Target, beta-L-arabinobiosidase (HypBA2) of Bifidobacterium longum subsp. longum, possibly a single domain: TNVDSASKSTTNVAKDADVTGTTYAEKDTNYPAKNAVDGKTVMESFWGTKGSENKTDTLNIKFKDGKQKIDDIRLYFYQSSSSQTISGYAEPANYKLEYQKDDGTWAPIADQVRTPNYAGANYNRIQFTPVETTTIRVTFTPQAGMAVGVKEIEAYNT

Starting antibody Fv: VH: QVQLVQSGAEVKKPGASVKVSCKAFGYTFTGHYLHWVRQAPGQGLEWVGWINPNSGDTNYAQKFQGRVTMTRDTSISTAYMELSRLRSDDTAVYYCARLRWGYDAFDIWGQGTMVTVSS VL: DIQMTQSPSSVSASVGDRVTIACRASESISSYLNWYQQRPGKAPQLLIYAASRLQSGVPSRFSGSGSGTDFTLTINSLQPEDFATYYCQQSYYYPWTFGGGTKLEIK

Here is the predicted structure of the unmutated complex.
């Protein structure tokens, strides 16, 4: 378990994932969904929902290496406040995490411990009872008047 | 009807300050960023900065940092821009403009406030 | 700062003509390019946003194209109300910057 623990903690299985099915991934956003899985947490590389008329938007993450066991998701949000950079983004009001079951239906990820326990301005760690899945999705509810920017989503088996 | 109505023209001496108001009608005031853009006589447009009316956060162009203060009063749906230590090259029409939801563009403009700075 | 260069600075045209106005950014601004019309003594009005999207209420004779650094506003079949000054504006990087304007005059 010690060797498995060390090995597990270093592998981000969401990197380069297939983001097909993301609700606002179109080229009309200048910040496409692939930016959330490119392994970069820098300010300029994020999936941005500015321009979306949806009440919520969902980031869909299909792991490139197929079915994975995961228990740890990390979300990094983009913020526009006091920056001389891209405008109109803040962390979401809330987010929901789901995984796809073998029969293709979706289930909520259970027993989540979130750090912080609200949607943090940048880094968010979500630990949970392990699931085995090919695909996760995250549904974001934006704050009034704002869009959601996701710099990166990572998934680990820790 | 959606509109932004600004305060009237001002004549000021160099070194003084001016405070221009911008009252919103017909939409949720706190749901859109408000920007300020100025236009010197016979010249083009220059971005001054923005205020988020919901949070009160601001962002100013570096050129105006230290001389401009943007505020708002959400109870009367009104934003303000105050420019201090005025000089003659601050003479311009000052516009407030609503940031369009969805894309960074100004979809509603106030009528403009002429500020004249002369000795 | 991103410099926005408009050409021409002025153009004389007749009702019914087709006019093309160019705007060039000093570095890539993706599709974050807006066009405004300003009639004498009036505030600017939004025509085109996101390089090519027509603002609600704007006549279809206006169109925009381009991405990256080179952008174009086209007015097909000019009408008397189209004689005004046109500004491009980038909203990709702060400070947001405008082109110098193109004055469209009646011939």
């Amino acid at each position: 378990t010690n060797v498995d623990s060390a090995s597990k903690s270093t592998t981000n299985v969401a990197k380069d994932a297939d983001v097909t099915g993301t609700t606002y991934a179109e080229k009309d956003t200048n910040y496409p969904a692939k930016n959330a899985v490119d392994g970069k947490t820098v300010m300029e590389s994020f999936w941005g929902t500015k321009g979306s008329e949806n009440k919520t938007d969902t980031l869909n993450i299909k792991f490139k290496d197929g079915k994975q066991k995961i228990d740890d998701i990390r979300l990094y949000f983009y913020q526009s406040s006091s920056s001389q950079t891209i405008s109109g983004y803040a962390e979401p009001a809330n987010y929901k995490l789901e995984y796809q079951k073998d029969d293709g239906t979706w289930a909520p990820i259970a027993d989540q411990v979130r750090t912080p326990n609200y949607a943090g301005a940048n880094y968010n760690r979500i630990q949970f009872t392990p699931v085995e899945t090919t695909t996760i999705r995250v549904t974001f509810t934006p704050q009034a008047g704002m869009a959601v920017g996701v710099k990166e989503i990572e998934a680990y088996n820790t | 009807q959606v509109q932004l109505v600004q305060s009237g023209a001002e004549v000021k001496k160099p070194g003084a300050s001016v405070k221009v108001s911008c009252k919103a009608f017909g939409y949720t005031f706190t749901g859109h960023y408000l920007h300020w853009v100025r236009q010197a006589p016979g010249q083009g447009l220059e971005w001054v900065g923005w205020i988020n009316p919901n949070s009160g956060d601001t962002n100013y162009a570096q050129k105006f940092q230290g001389r401009v203060t943007m505020t708002r009063d959400t109870s009367i749906s009104t934003a303000y821009m105050e420019l201090s230590r005025l000089r003659s090259d601050d003479t311009a029409v000052y516009y407030c403009a609503r940031l369009r939801w969805g894309y960074d563009a100004f979809d509603i403009w106030g009528q403009g406030t002429m500020v004249t700075v002369s000795s | 700062d991103i410099q926005m260069t408009q050409s021409p600075s002025s153009v004389s045209a007749s009702v019914g003509d087709r006019v093309t106005i160019a705007c060039r950014a000093s570095e890539s601004i993706s599709s974050y390019l807006n066009w405004y019309q300003q009639r004498p003594g009036k505030a600017p009005q939004l025509l085109i946003y996101a390089a090519s999207r027509l603002q609600s209420g704007v006549p279809s004779r206006f169109s925009g194209s381009g991405s990256g650094t080179d952008f174009t506003l086209t007015i097909n079949s000019l009408q008397p109300e189209d004689f005004a000054t046109y500004y491009c504006q980038q909203s990709y990087y702060y400070p947001w910057t405008f082109g110098g304007g193109t004055k469209l005059e009646i011939k």

The site considered here combines target strands, which carry Ala93, Asn94, Lys96, Glu98, Pro108, Arg114, Thr139 and Thr141, with loops that include Lys55, Ile109 to Gln112, Asn117 and Tyr118. Binder residues are marked HC (heavy chain) or LC (light chain), and unmarked residues belong to the target. Numbering is sequential along each chain and follows no antibody scheme. All structures and binding effects are computed, not measured. The starting design has no reliably modelled position on the target.

## Step 1: HC 103, LC 31 and LC 94

Binding is examined for HC Y103N + LC S31T + LC Y94N, and the prediction is as poor as for the starting design. Two tyrosines in the third CDRs become small amides, and a CDR-L1 serine gains a methyl group. Neither design can be placed with confidence, so there are no contacts to interpret. The starting design remains the parent sequence, meaning the best design so far, on which the next step is built.

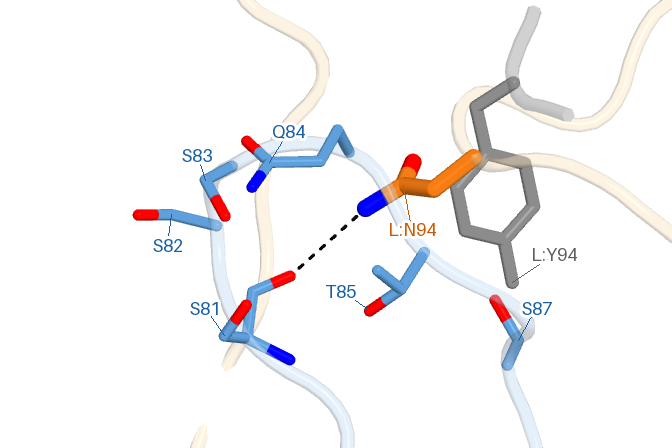
LC Y94N, with the old side chain in gray, the new one in orange, and target Ser81 to Thr85 and Ser87 in blue. These views use one predicted model apiece and draw its polar contacts as dashes; the description keeps to bonds found in a majority of the models.

## Step 2: HC 33 and LC 94

HC Y33V + LC Y94N is predicted to be neutral for binding, which stays poor. A short branched side chain replaces a ring in CDR-H1, alongside the same CDR-L3 asparagine as before. The Fv still finds no dependable orientation, and neither substitution is kept.

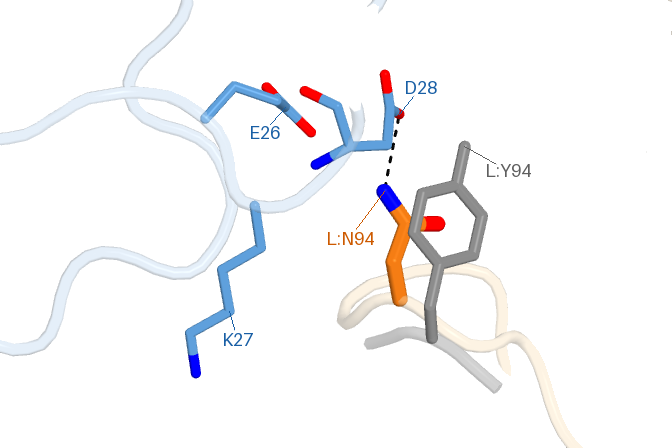
LC Y94N near target Glu26, Lys27 and Asp28, with the old binder overlaid on the new pose.

## Step 3: HC 33, 59, 99 and LC 92

As a variant of the parent sequence, HC Y33A + HC N59Y + HC L99V + LC Y92W is a far stronger predicted binder. A defined complex appears. In CDR-L3, LC Trp92 lies against target Lys96, Glu98 and Thr139, where a broad indole can cover the aliphatic parts of polar side chains. In CDR-H2, HC Tyr59 rests on Ala93.

HC Ala33 and HC Val99 make no persistent contact with the target, so any effect of theirs is probably indirect. This step cannot divide the credit among the four substitutions, and all are carried forward.

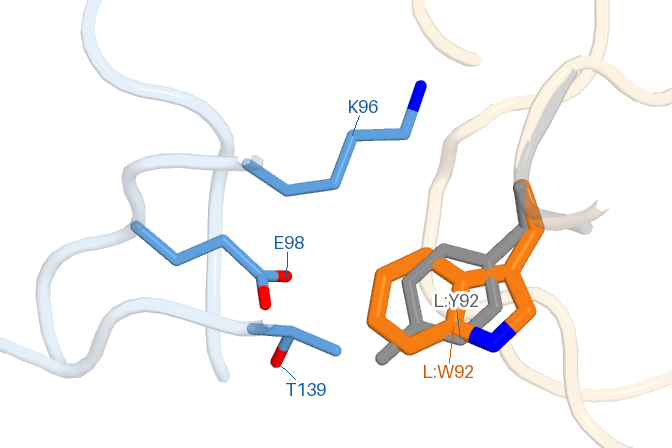
LC Y92W with target Lys96, Glu98 and Thr139, the old binder being overlaid on the new pose.

## Step 4: HC 59 and 104

Under HC Y59N + HC D104E, the interface is expected to become weaker. HC Asn59 gives up the tyrosine's contact with Ala93. In CDR-H3, HC Asp104 forms a salt bridge with target Lys96, whereas the glutamate only grazes Lys96 and Asn94. The charge is the same, so the extra methylene may put the carboxylate out of position.

Elsewhere, hydrogen bonds form from LC Ser30 to Arg137 and from the LC Trp92 backbone to Lys96, while the HC Gly31 backbone loses its bond to Asn117. The parent sequence is retained.

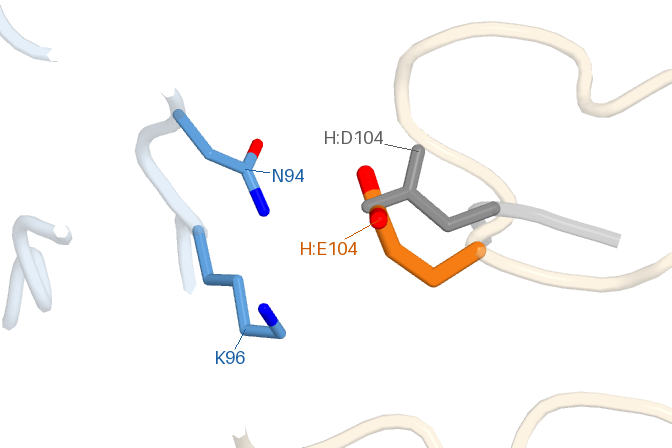
HC D104E beside target Asn94 and Lys96.

## Step 5: HC 31, 100 and 101

Computed for HC G31S + HC R100W + HC W101H: tighter binding to the target. HC Ser31 preserves the glycine's backbone hydrogen bond to Asn117. HC His101 sits against Asn117 and Tyr118 as the tryptophan does, with a smaller, more polar ring. HC Arg100 only brushes Asp111, and the tryptophan replacing it has no consistent target contact.

The new interactions arise at other positions, where the HC Thr30 backbone and HC Asn52 both hydrogen-bond to Tyr118. The loops may settle better around that tyrosine, although no single substitution can be credited. This variant becomes the parent sequence.

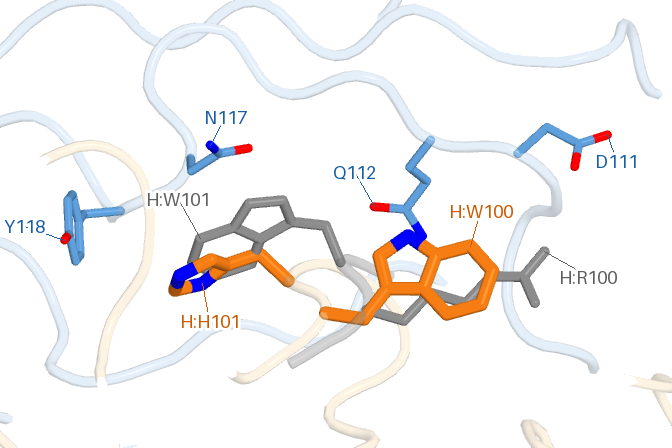
HC W101H and HC R100W with target Asp111, Gln112, Asn117 and Tyr118.

## Step 6: HC 59

HC Y59N is examined alone, and the result is approximate parity with the parent sequence in predicted binding. The Ala93 contact disappears, as do the Tyr118 bonds gained in step 5 and the contact of LC Tyr93 with Thr141. In possible compensation, HC Asn54 hydrogen-bonds to Tyr118, and HC His101 to the Asn117 backbone.

HC Tyr59 therefore looks dispensable. That points to HC D104E as the likelier cause of the loss in step 4, though the background differs. The substitution is not adopted here.

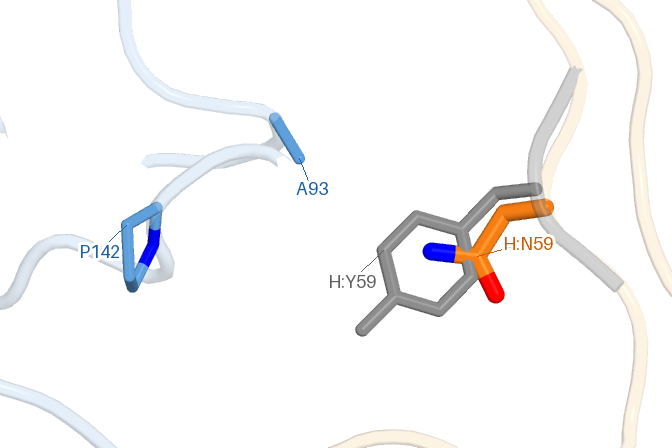
HC Y59N with target Ala93 and Pro142.

## Step 7: HC 32

HC H32Y is predicted to be unfavorable for binding. In CDR-H1, HC His32 hydrogen-bonds through its backbone to Tyr118, while the tyrosine leans on Asn117 instead. A side chain can affect a backbone bond by shifting its loop, and the larger ring plausibly does so here. HC Tyr103 gains a hydrogen bond to the Ile109 backbone and contact with Asp111, but these evidently do not make up the difference. The histidine stays.

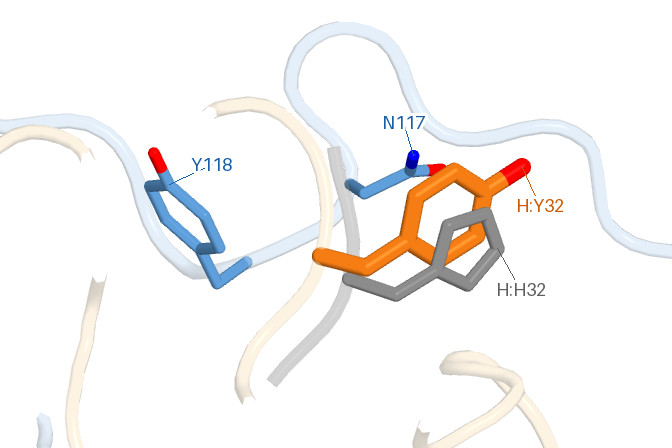
HC H32Y beside target Asn117 and Tyr118.

## Step 8: HC 102, HC 103 and LC 32

Relative to the parent sequence, HC G102Q + HC Y103H + LC Y32E is modelled as a weaker binder. HC Gln102 packs against Gln112 and Arg114, which the glycine hardly reaches, and hydrogen-bonds to Asn117. However, HC Tyr103 covers Ala110 and bonds to the Asp111 backbone, whereas histidine only skims that loop. LC Tyr32 spans Lys96, Glu98 and Pro108, whereas glutamate engages Lys96 alone, albeit with a salt bridge. Contacts around Tyr118 also rearrange.

One reading is that the new polar interactions cannot replace the surface covered by two tyrosines, but the individual effects are unresolved. None of the three is kept.

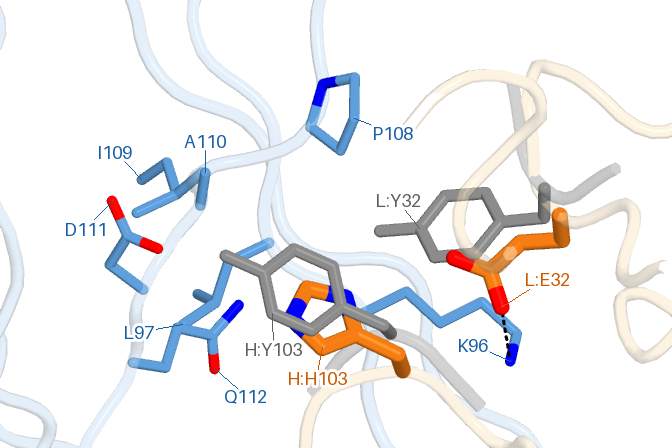
LC Y32E and HC Y103H with target Lys96, Leu97 and Pro108 to Gln112.

## Step 9: HC 33 and 59

Under HC A33F + HC Y59N, the interface is predicted to become slightly stronger. HC Ala33 offers a backbone hydrogen bond to Tyr118 in this parent sequence, while phenylalanine sets its ring against both Tyr118 and Ala93. Ala93 thus gains an aromatic partner as it loses HC Tyr59. Since HC Y59N alone is neutral on the same background, the phenylalanine probably supplies the small gain.

CDR-H3 also adds hydrogen bonds, from the HC His101 backbone to Arg114 and from HC Tyr103 to the Ile109 and Gln112 backbones. The bonds from HC Asn52 to Tyr118 and HC Asp104 to Asn94 are lost, along with the contact of LC Tyr93 with Thr56. Both substitutions enter the parent sequence.

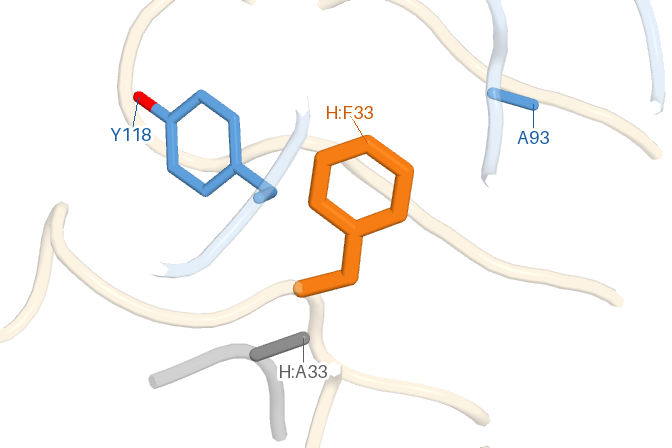
HC A33F with target Ala93 and Tyr118.

## Step 10: LC 93

Computed for LC Y93T: essentially unaltered binding. The CDR-L3 tyrosine lies along target Lys55, and the shorter threonine makes only a glancing contact with Thr56. LC Ala50 meets Pro108, and HC Tyr103 moves its packing from Gln112 to Ala110. The ring on Lys55 appears to contribute little that cannot be replaced. The parent sequence is unchanged.

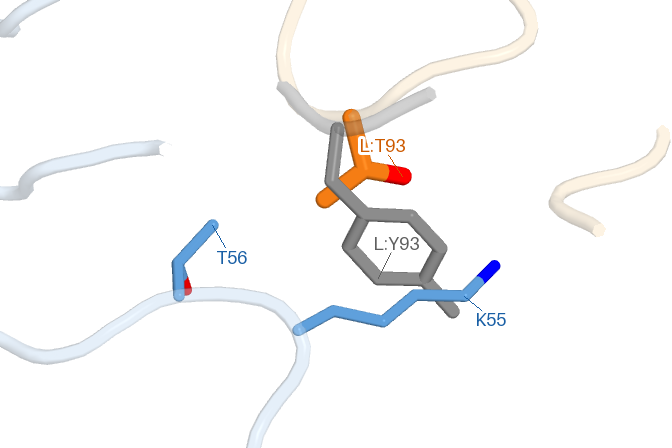
LC Y93T near target Lys55 and Thr56.

## Step 11: HC 102

For the HC G102A variant, predicted binding comes out about level with the parent sequence. The added methyl turns a marginal approach to Gln112 and Arg114 into packing, with no other contacts changed. There seems to be room for a small side chain in this part of CDR-H3, but no clear benefit in filling it. The glycine is retained.

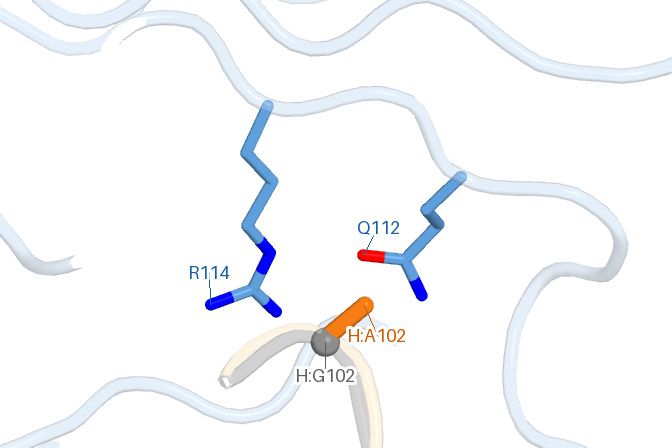
HC G102A beside target Gln112 and Arg114.

## Step 12: HC 32, HC 102 and LC 96

HC H32Y + HC G102A + LC W96Y is neutral for predicted binding. HC Tyr32 rests on Asn117, and HC Ala102 on Gln112 and Arg114, both replacing faint contacts. LC Trp96 lightly touches Asn94, and the tyrosine remains similarly peripheral to Asn94 and target Lys96.

Hydrogen bonds appear from LC Tyr32 to the Leu97 backbone and from the LC Trp92 backbone to Lys96, and LC Ala50 meets Pro108. Against this, HC Trp50 leaves Ala93, HC His101 loses its bond to Arg114, and the HC Asp104 salt bridge breaks. The changes apparently balance, suggesting that the salt bridge is not indispensable. The parent sequence stands.

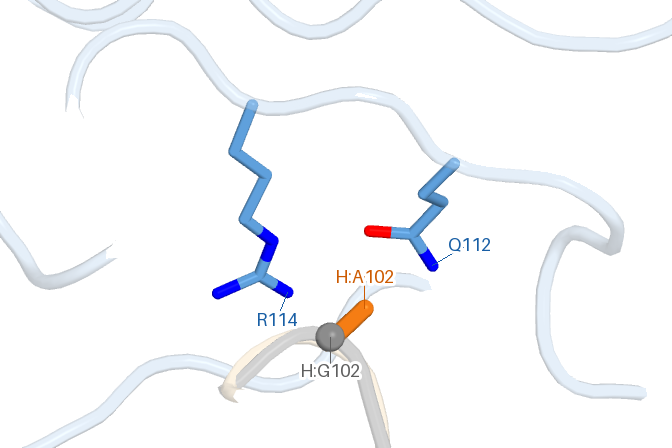
HC G102A within the triple variant, with target Gln112 and Arg114.

## Step 13: LC 92

As a variant of the parent sequence, LC W92H is a far weaker predicted binder. LC Trp92 covers Lys96 and Thr139, and with histidine in its place the whole Fv can no longer be positioned reliably. The smaller, more polar imidazole presumably cannot supply the packing surface of an indole. This single substitution supports a major role for LC Y92W in step 3, and the designs with tyrosine here also lack a defined complex. The tryptophan is kept.

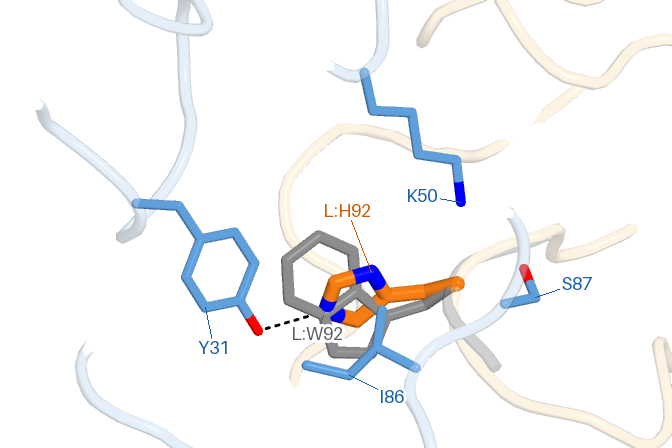
LC W92H near target Tyr31, Lys50, Ile86 and Ser87, with the old binder overlaid on the new pose.

## Step 14: HC 32 revisited

Under HC H32Y, the interface is expected to become neither stronger nor weaker. The tyrosine again packs against Asn117, while contacts are lost between HC Trp50 and Ala93, HC His101 and Arg114, and HC Tyr103 and Gln112.

The contrast with step 7 may lie in what is being replaced. Next to HC Phe33, HC His32 only brushes Asn117 and Tyr118, so it has no backbone hydrogen bond to forfeit. The substitution is not carried forward.

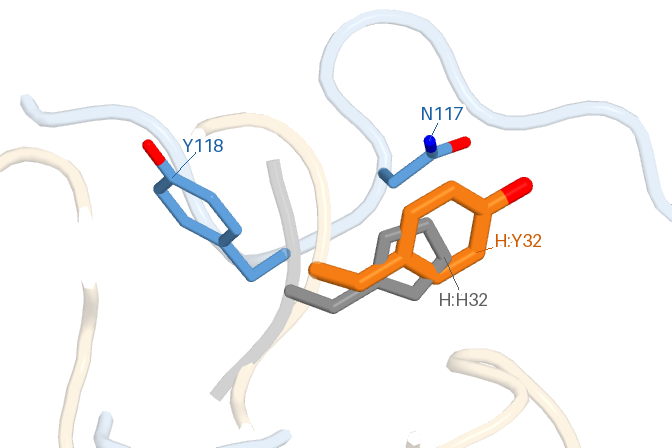
HC H32Y with target Asn117 and Tyr118.

## The resulting design

The best design overall comes from step 9. It carries HC G31S + HC Y33F + HC L99V + HC R100W + HC W101H + LC Y92W, with HC 59 back at its original asparagine. Its interface is modelled with confidence, and its predicted binding is far better than that of the starting Fv.

Final sequence: VH: QVQLVQSGAEVKKPGASVKVSCKAFGYTFTSHFLHWVRQAPGQGLEWVGWINPNSGDTNYAQKFQGRVTMTRDTSISTAYMELSRLRSDDTAVYYCARVWHGYDAFDIWGQGTMVTVSS VL: DIQMTQSPSSVSASVGDRVTIACRASESISSYLNWYQQRPGKAPQLLIYAASRLQSGVPSRFSGSGSGTDFTLTINSLQPEDFATYYCQQSWYYPWTFGGGTKLEIK

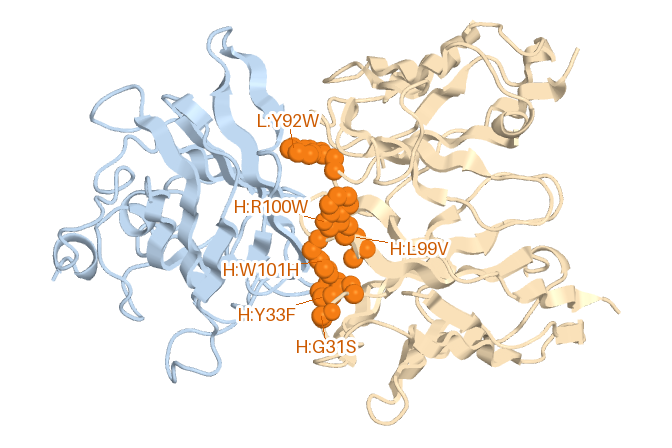
The final complex, with the target in pale blue, the binder in pale orange and the side chains that differ from the start as orange spheres.

## What the target asks of a binder

The predictions most clearly favor a large aromatic, tryptophan, at LC 92 over Lys96 and Thr139. Around the same lysine, the best design has LC Tyr32, which also reaches Glu98 and Pro108, and the short carboxylate of HC Asp104. A second patch centers on Asn117 and Tyr118, met by the compact ring of HC His101, with a slight preference for phenylalanine over alanine at HC 33 to link Tyr118 and Ala93. HC Tyr103 provides a long, hydrogen-bonding aromatic for the backbone from Ile109 to Gln112.

The main thing to avoid is histidine at LC 92. Glutamate at HC 104 or LC 32, histidine at HC 103 and glutamine at HC 102 are suspect, although each is tested only in combination. Tyrosine at HC 32 is neutral or harmful depending on the background. There is latitude for asparagine or tyrosine at HC 59, glycine or alanine at HC 102, and tyrosine or threonine at LC 93, where extra contact brings no clear gain in predicted binding.